# Designing a minibinder for a DUF35 domain-containing protein

The target is a DUF35 domain-containing protein from Actinomycetes.

Target sequence: MTTEPLPLDDLTDPVVLWRASDGEPARLLGSRCRTCDARAFPSRSLCFGCLGTDLEPLALGPAGVLYSYSTVRVSASRAVPYTLGYVDLPEGPRVLAELGGDPDRYRPDQPVHLAVAADGSWSFVPAEEAPHE

Starting binder: DLFGFFFDVDFLKNYPEYLKAYEKIKKLAEKGEYKEAEKEAIKTMELVLKKVPKKEAKKLYKFFYHLKWFVYLLNR

A model of the two together, with the target as the first chain:
Amino acid sequence: MTTEPLPLDDLTDPVVLWRASDGEPARLLGSRCRTCDARAFPSRSLCFGCLGTDLEPLALGPAGVLYSYSTVRVSASRAVPYTLGYVDLPEGPRVLAELGGDPDRYRPDQPVHLAVAADGSWSFVPAEEAPHE
Amino acid sequence: DLFGFFFDVDFLKNYPEYLKAYEKIKKLAEKGEYKEAEKEAIKTMELVLKKVPKKEAKKLYKFFYHLKWFVYLLNR
Repeated sequence: MTTEPLPLDDLTDPVVLWRASDGEPARLLGSRCRTCDARAFPSRSLCFGCLGTDLEPLALGPAGVLYSYSTVRVSASRAVPYTLGYVDLPEGPRVLAELGGDPDRYRPDQPVHLAVAADGSWSFVPAEEAPHE
Repeated sequence: DLFGFFFDVDFLKNYPEYLKAYEKIKKLAEKGEYKEAEKEAIKTMELVLKKVPKKEAKKLYKFFYHLKWFVYLLNR
């Protein structure tokens, strides 16, 4: 097992978003272990299933299913409200992500879709509110 | 409590050093010191790989990896 340090900036916007081409919808970029098939987001140099290092890129989403969420309405440290949630993606990973849209309308098992704003920020929104790309 | 919603820390009672690390990271994030919280999470992940037997390390590593990611999201 390698002991190399984990890069601080591998979680920046270019590492986590991916397009096959300019005309295709954006997807999240995770990883798949070639040894044990464990799948993860964000992408990693170390497998969660076997601690091995033989990983390849895996495109995820853009559609998913909302598993759970919590809306913060009081915070000393950032603007409120904001909502974080777990989103299940069809490729396997459960992704912790920010949710966009109306926080009073979320429900478990709701279809959601990746949305990327003009400034490069990303979130999941209810699928009926997803932008056209 | 936002951290309690997303993180099940009950298993950490068997790992007191790592429970202390979790509480330190949580307190840093609650004060808005997100970069320091992220650095502490990364340091903790490195300690897990170095000091914890492989059979136990996977769960601890996964936990602190997700905590690092959570803190990253708070800093956006």

All structures and effects on binding below are informed guesses from computer modelling, not measurements.

## Along the target's strands

The first design is L74F+N75G. Binder L74 packs on target Y82 and hydrogen-bonds to R78 through its backbone, while binder N75 makes no steady contact. The starting design is predicted to bind better and stays as the working design. F74 still meets Y82 but loses the hydrogen bond. The bulkier ring may fit poorly, or glycine may loosen the helix end.

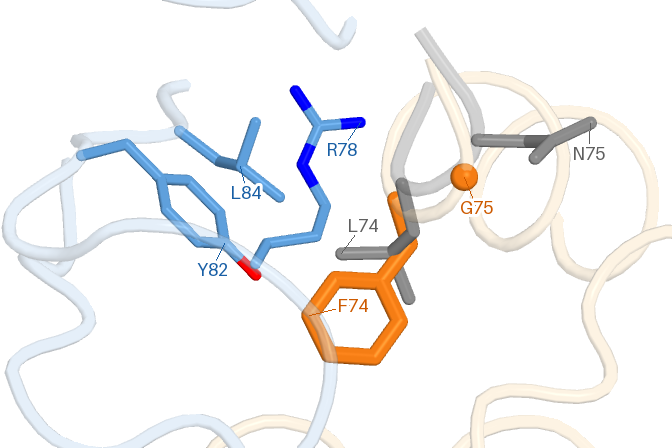
L74F+N75G near target R78, Y82 and L84, with old side chains gray, new ones orange and target residues blue. Dashes in these pictures mark polar contacts in a single prediction; some don't hold up in repeat predictions, and the text doesn't count them.

Next is L2N+Y72E. Binder L2 rests on target V72 and Y82, and binder Y72 grazes T12 and D13. There is reason to expect stronger binding, and both swaps are carried forward. N2 keeps V72 and hydrogen-bonds to target S70, while E72 only brushes the target. Polar side chains may suit these peripheral spots.

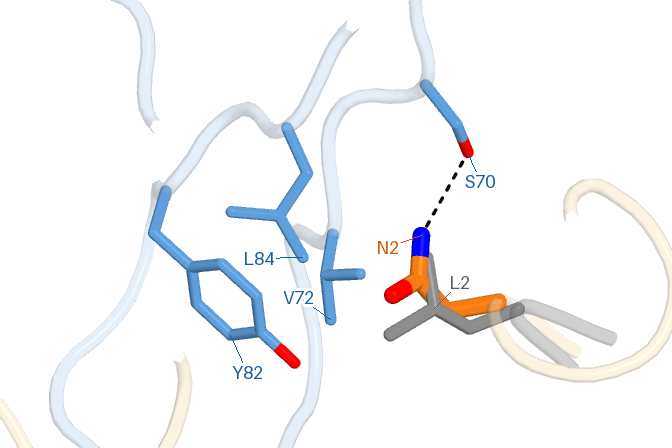
L2N beside target S70, V72, Y82 and L84.

In K62R+F70M, binder K62 starts against target F48, and binder F70 against L84 and L96. The pair appears to improve predicted binding and joins the working design. Both new residues keep the same partners, and a few contacts elsewhere disappear, so contacts do not explain the gain. Flexible methionine may simply fit more comfortably.

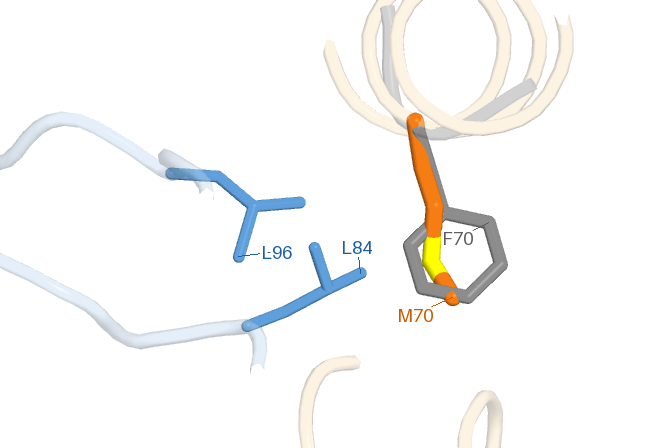
F70M beside target L84 and L96.

F6L+H66F+L73K alters binder F6, which lies across target Y69, S70, L84, G85, Y86 and L96; H66, which grazes F41 and F48; and L73, which packs on L96, A97 and W122. The working design is by far the better predicted binder. The variant finds no reliable placement, perhaps because two hydrophobic contact points change together.

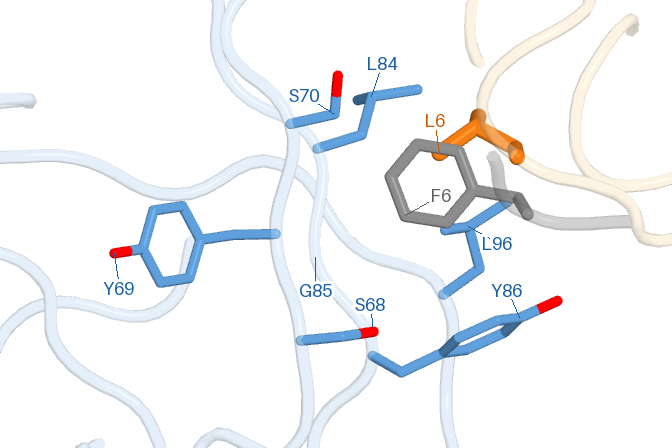
F6L, with the variant overlaid on the earlier pose, near target S70, L84, Y86 and L96.

F5V+M70F replaces binder F5, which covers target S68, Y69 and S70, and binder M70, which touches L84 and L96. Binding is expected to be much weaker. V5 hardly reaches target S70, while F70 keeps methionine's partners. Valine is probably too short to cover the strand, though the return to F70 may also cost something.

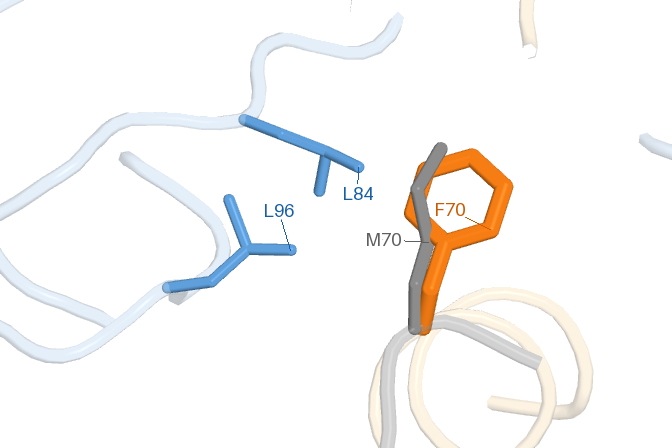
M70F beside target L84 and L96.

F6Q+L73T again changes binder F6, on the strands around target Y86, and binder L73, on L96, A97 and W122. It appears to impair predicted binding severely. No dependable binding arrangement emerges. Polar glutamine and small threonine would plausibly cover this hydrophobic surface poorly.

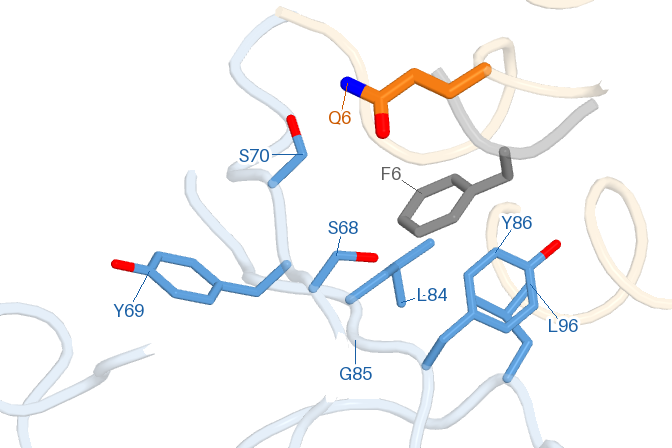
F6Q near target S70, L84, G85, Y86 and L96.

## Around target R44 and F48

In K68L+L73R+R76Y, binder K68 initially hydrogen-bonds to the backbone of target D10 but sits near positively charged R44. Binder L73 and R76 both touch target W122. Neither variant nor working design is the clearly better predicted binder, so the swaps are dropped. L68 packs on target L11 and R44, and Y76 makes only glancing contact. R73 forms a salt bridge with target E98 and hydrogen-bonds to the W122 backbone, which may offset its lost packing.

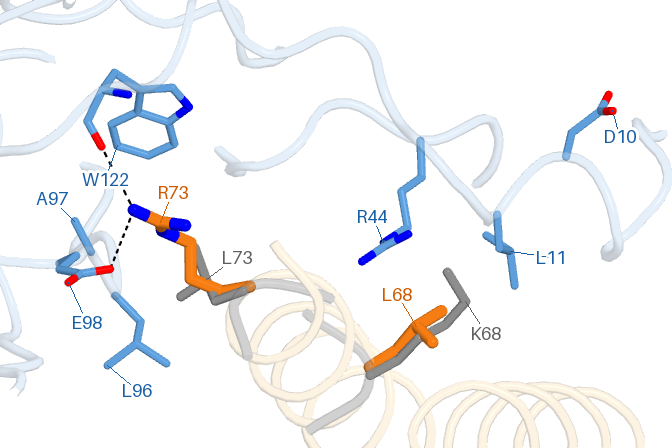
L73R and K68L among target D10, R44, L96, E98 and W122.

L49K+K58I+K68L takes up that swap at 68 with different partners. Binder L49 touches target L6, L46 and L51; K58 touches G49 and L51, hydrogen-bonding to the G49 backbone; and K68 is still near R44. Binding is expected to strengthen, and all three swaps enter the working design. K49 keeps target L46, I58 keeps G49, and L68 packs on R44. Binder Y65 gains packing on target A40 and hydrogen bonds with R44. Removing charge repulsion may let the helix settle closer, although no swap is tested alone.

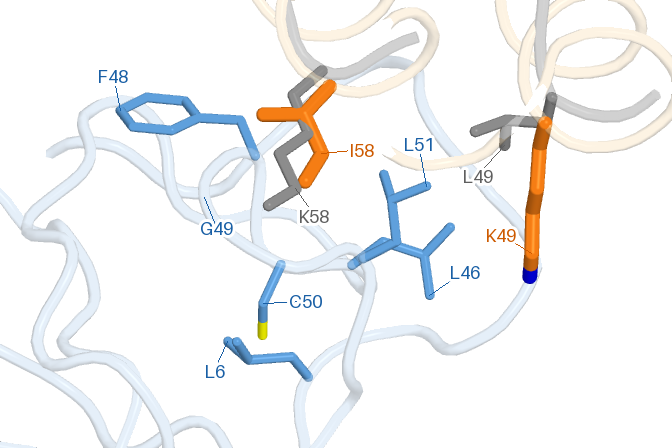
K58I and L49K near target L6, L46, G49 and L51.

H66Q+L68I changes binder H66, now resting on target F48, and binder L68, resting on R44. The pair appears to impair predicted binding. Q66 has no steady partner, I68 only skims the target, and binder Y65 loses its hydrogen bonds with R44. Losing the histidine ring, or branching position 68 nearer its backbone, may unsettle this stretch.

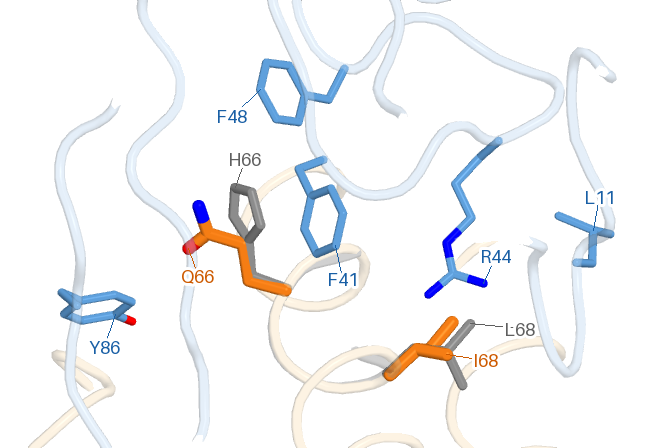
L68I and H66Q near target R44 and F48.

## The patch around target Y86 and L96

F6L+M45L+H66F involves binder F6, spanning target S70, L84, G85, Y86 and L96; M45, which has no steady contact; and H66, on F48. The working design is predicted to bind better. L6 keeps the backbone hydrogen bond to target Y86 but packs only on Y86 and L96. F66 stays on F48, L45 gains no partner, and binder Y65 again loses its bonds to R44. Leucine probably covers too little of the patch. The earlier design containing F6L+H66F fared far worse, which casts suspicion on its L73K, though the backgrounds differ.

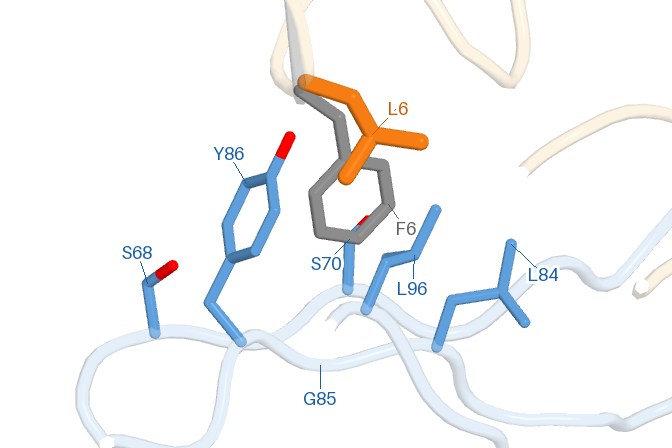
F6L against target S70, L84, G85, Y86 and L96.

F6M+L73Y replaces the same binder phenylalanine along with L73, which sits on target L96 and A97. There is reason to expect weaker binding. M6 loses target S70 but keeps its other partners. Y73 leaves L96, packs on L84, A97, E98 and W122, and hydrogen-bonds to the target backbone. These additions may not make up for losing a flat ring at position 6.

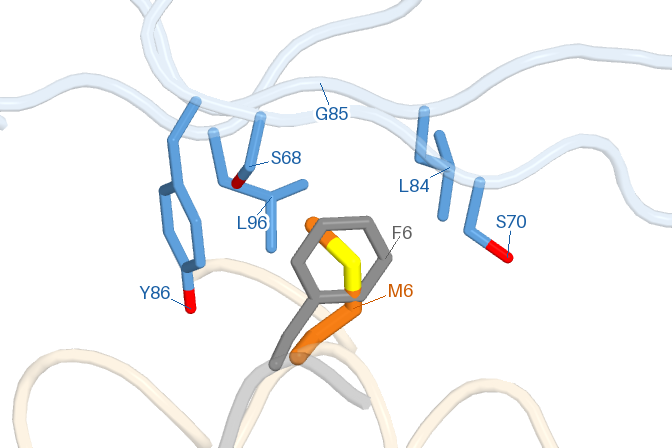
F6M against target S70, L84, G85, Y86 and L96.

## The loop from target P42 to F48

In R62F+Y65M, binder R62 starts on target F48. Binder Y65 packs on A40, R44 and F48 and hydrogen-bonds with P42 and R44. The pair appears to impair predicted binding. F62 keeps F48, but M65 retains only packing on R44, and binder Y61 and H66 slip off F48. Tyrosine probably helps organize this whole region.

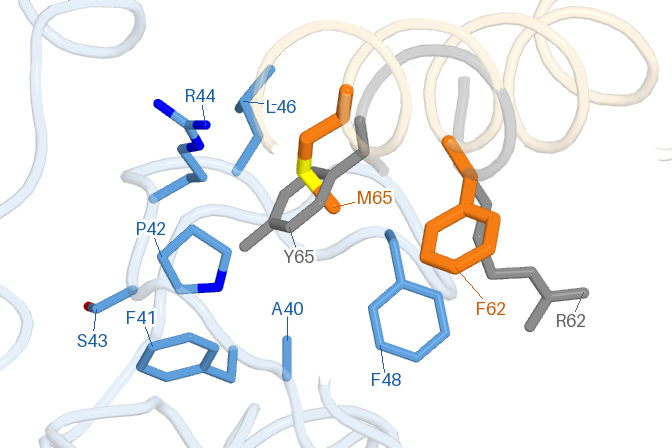
Y65M and R62F beside target A40, P42, R44 and F48.

Y65F+M70F+E72Y removes that tyrosine's hydroxyl and replaces binder M70, on target L96, and binder E72, which touches P14 and forms a salt bridge with R44. The working design is again the better predicted binder. The variant shifts on the target. F65 packs on P42, R44 and F48 without hydrogen bonds, F70 touches L84 and L96, and Y72 keeps only P14. Lost polar interactions around R44 are a likely cause, though F70 may contribute.

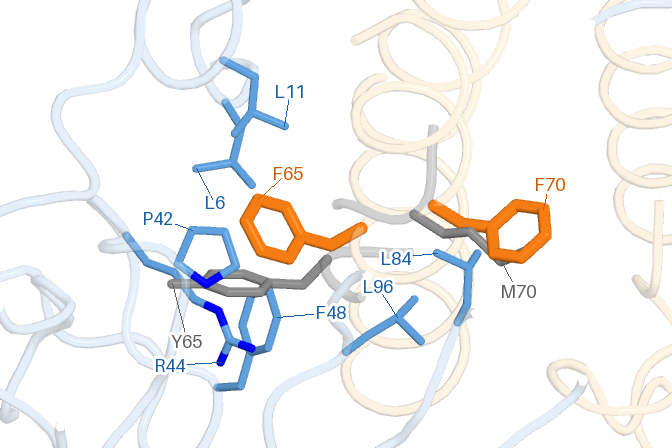
Y65F and M70F near target P42, R44, F48, L84 and L96.

## The rim of the interface

I42E+R62K changes binder I42, which has no steady target contact, and R62, on target F48. Binding is expected to be neither stronger nor weaker, and the working design stands. E42 finds no partner and K62 keeps F48. Either long, basic side chain seems adequate, hinting that F70M mattered more in the earlier K62R+F70M pair.

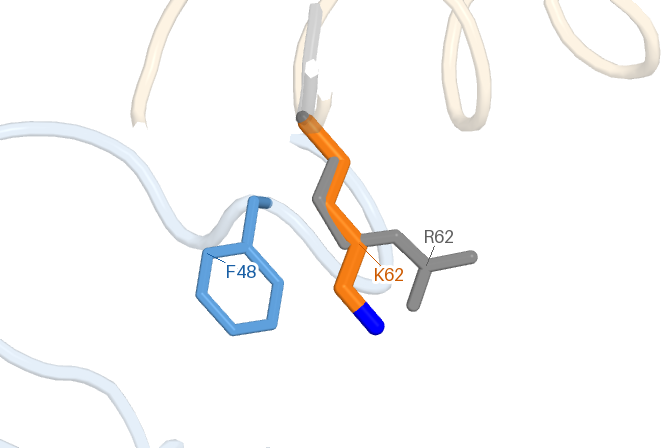
R62K beside target F48.

Y34W+R62K pairs that same swap over target F48 with one at binder Y34, which hydrogen-bonds to target S77. It appears to have little effect on predicted binding and is not kept. K62 stays on F48, while W34 packs on target S77 and R78, perhaps an even trade for the hydrogen bond.

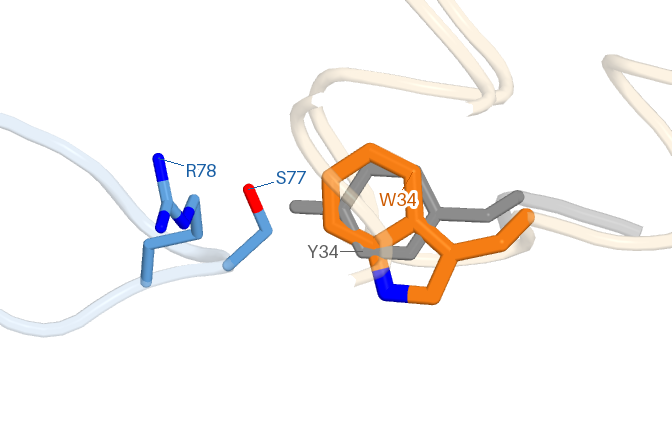
Y34W beside target S77 and R78.

In K31E+E38Q, binder K31 starts in light contact with target S77, and binder E38 near the similarly charged D13. Neither design is predicted to be the better binder, so the working design remains. Both new residues only brush those same partners, and binder Y65 loses a hydrogen bond to the R44 backbone. These edge charges may be too exposed to water to matter much.

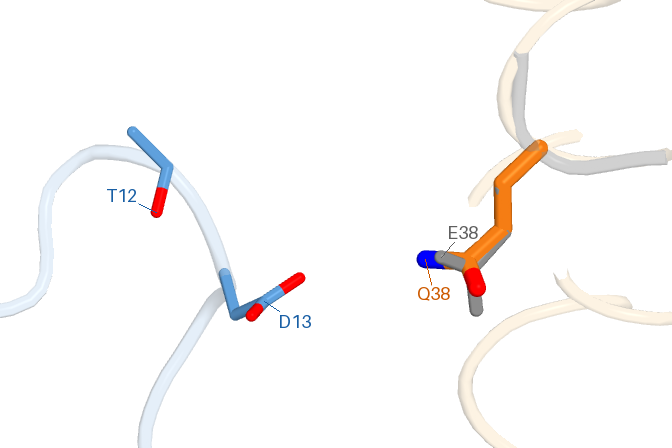
E38Q near target T12 and D13.

## The whole interface

The best design carries L2N+L49K+K58I+K62R+K68L+F70M+Y72E. It is predicted to bind far better than the start, with a confidently modelled interface.

Final binder: DNFGFFFDVDFLKNYPEYLKAYEKIKKLAEKGEYKEAEKEAIKTMELVKKKVPKKEAIKLYRFFYHLLWMVELLNR

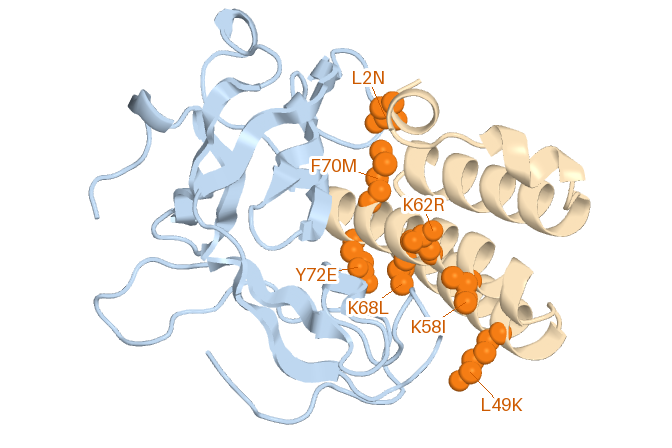
The final complex, with the target pale blue, the binder pale orange and side chains that differ from the start as orange spheres.

Because swaps always come in groups, preferences at single positions are inferences. Along the target's strands, the predictions favor flat aromatic rings at binder positions 5 and 6, covering S68 to S70 and L84 to Y86. Against target L96, they favor methionine at 70 and leucine at 73, although arginine at 73 seems tolerable when it reaches E98. Leucine remains the choice at 74, against target Y82. Binder W69, lying among target V16, F41, P42 and W122, looks central but is never varied.

Around target R44 and F48, the predictions favor tyrosine at binder position 65 for packing and hydrogen bonding, histidine at 66, uncharged leucine at 68 and glutamate at 72 for a salt bridge. Lysine or arginine serves at 62, and positions 31, 34, 38 and 42 seem forgiving.

The modelled results argue against shrinking F5, replacing F6 with non-aromatic residues, stripping Y65 of its ring or hydroxyl, and placing a positive charge at position 68 beside target R44.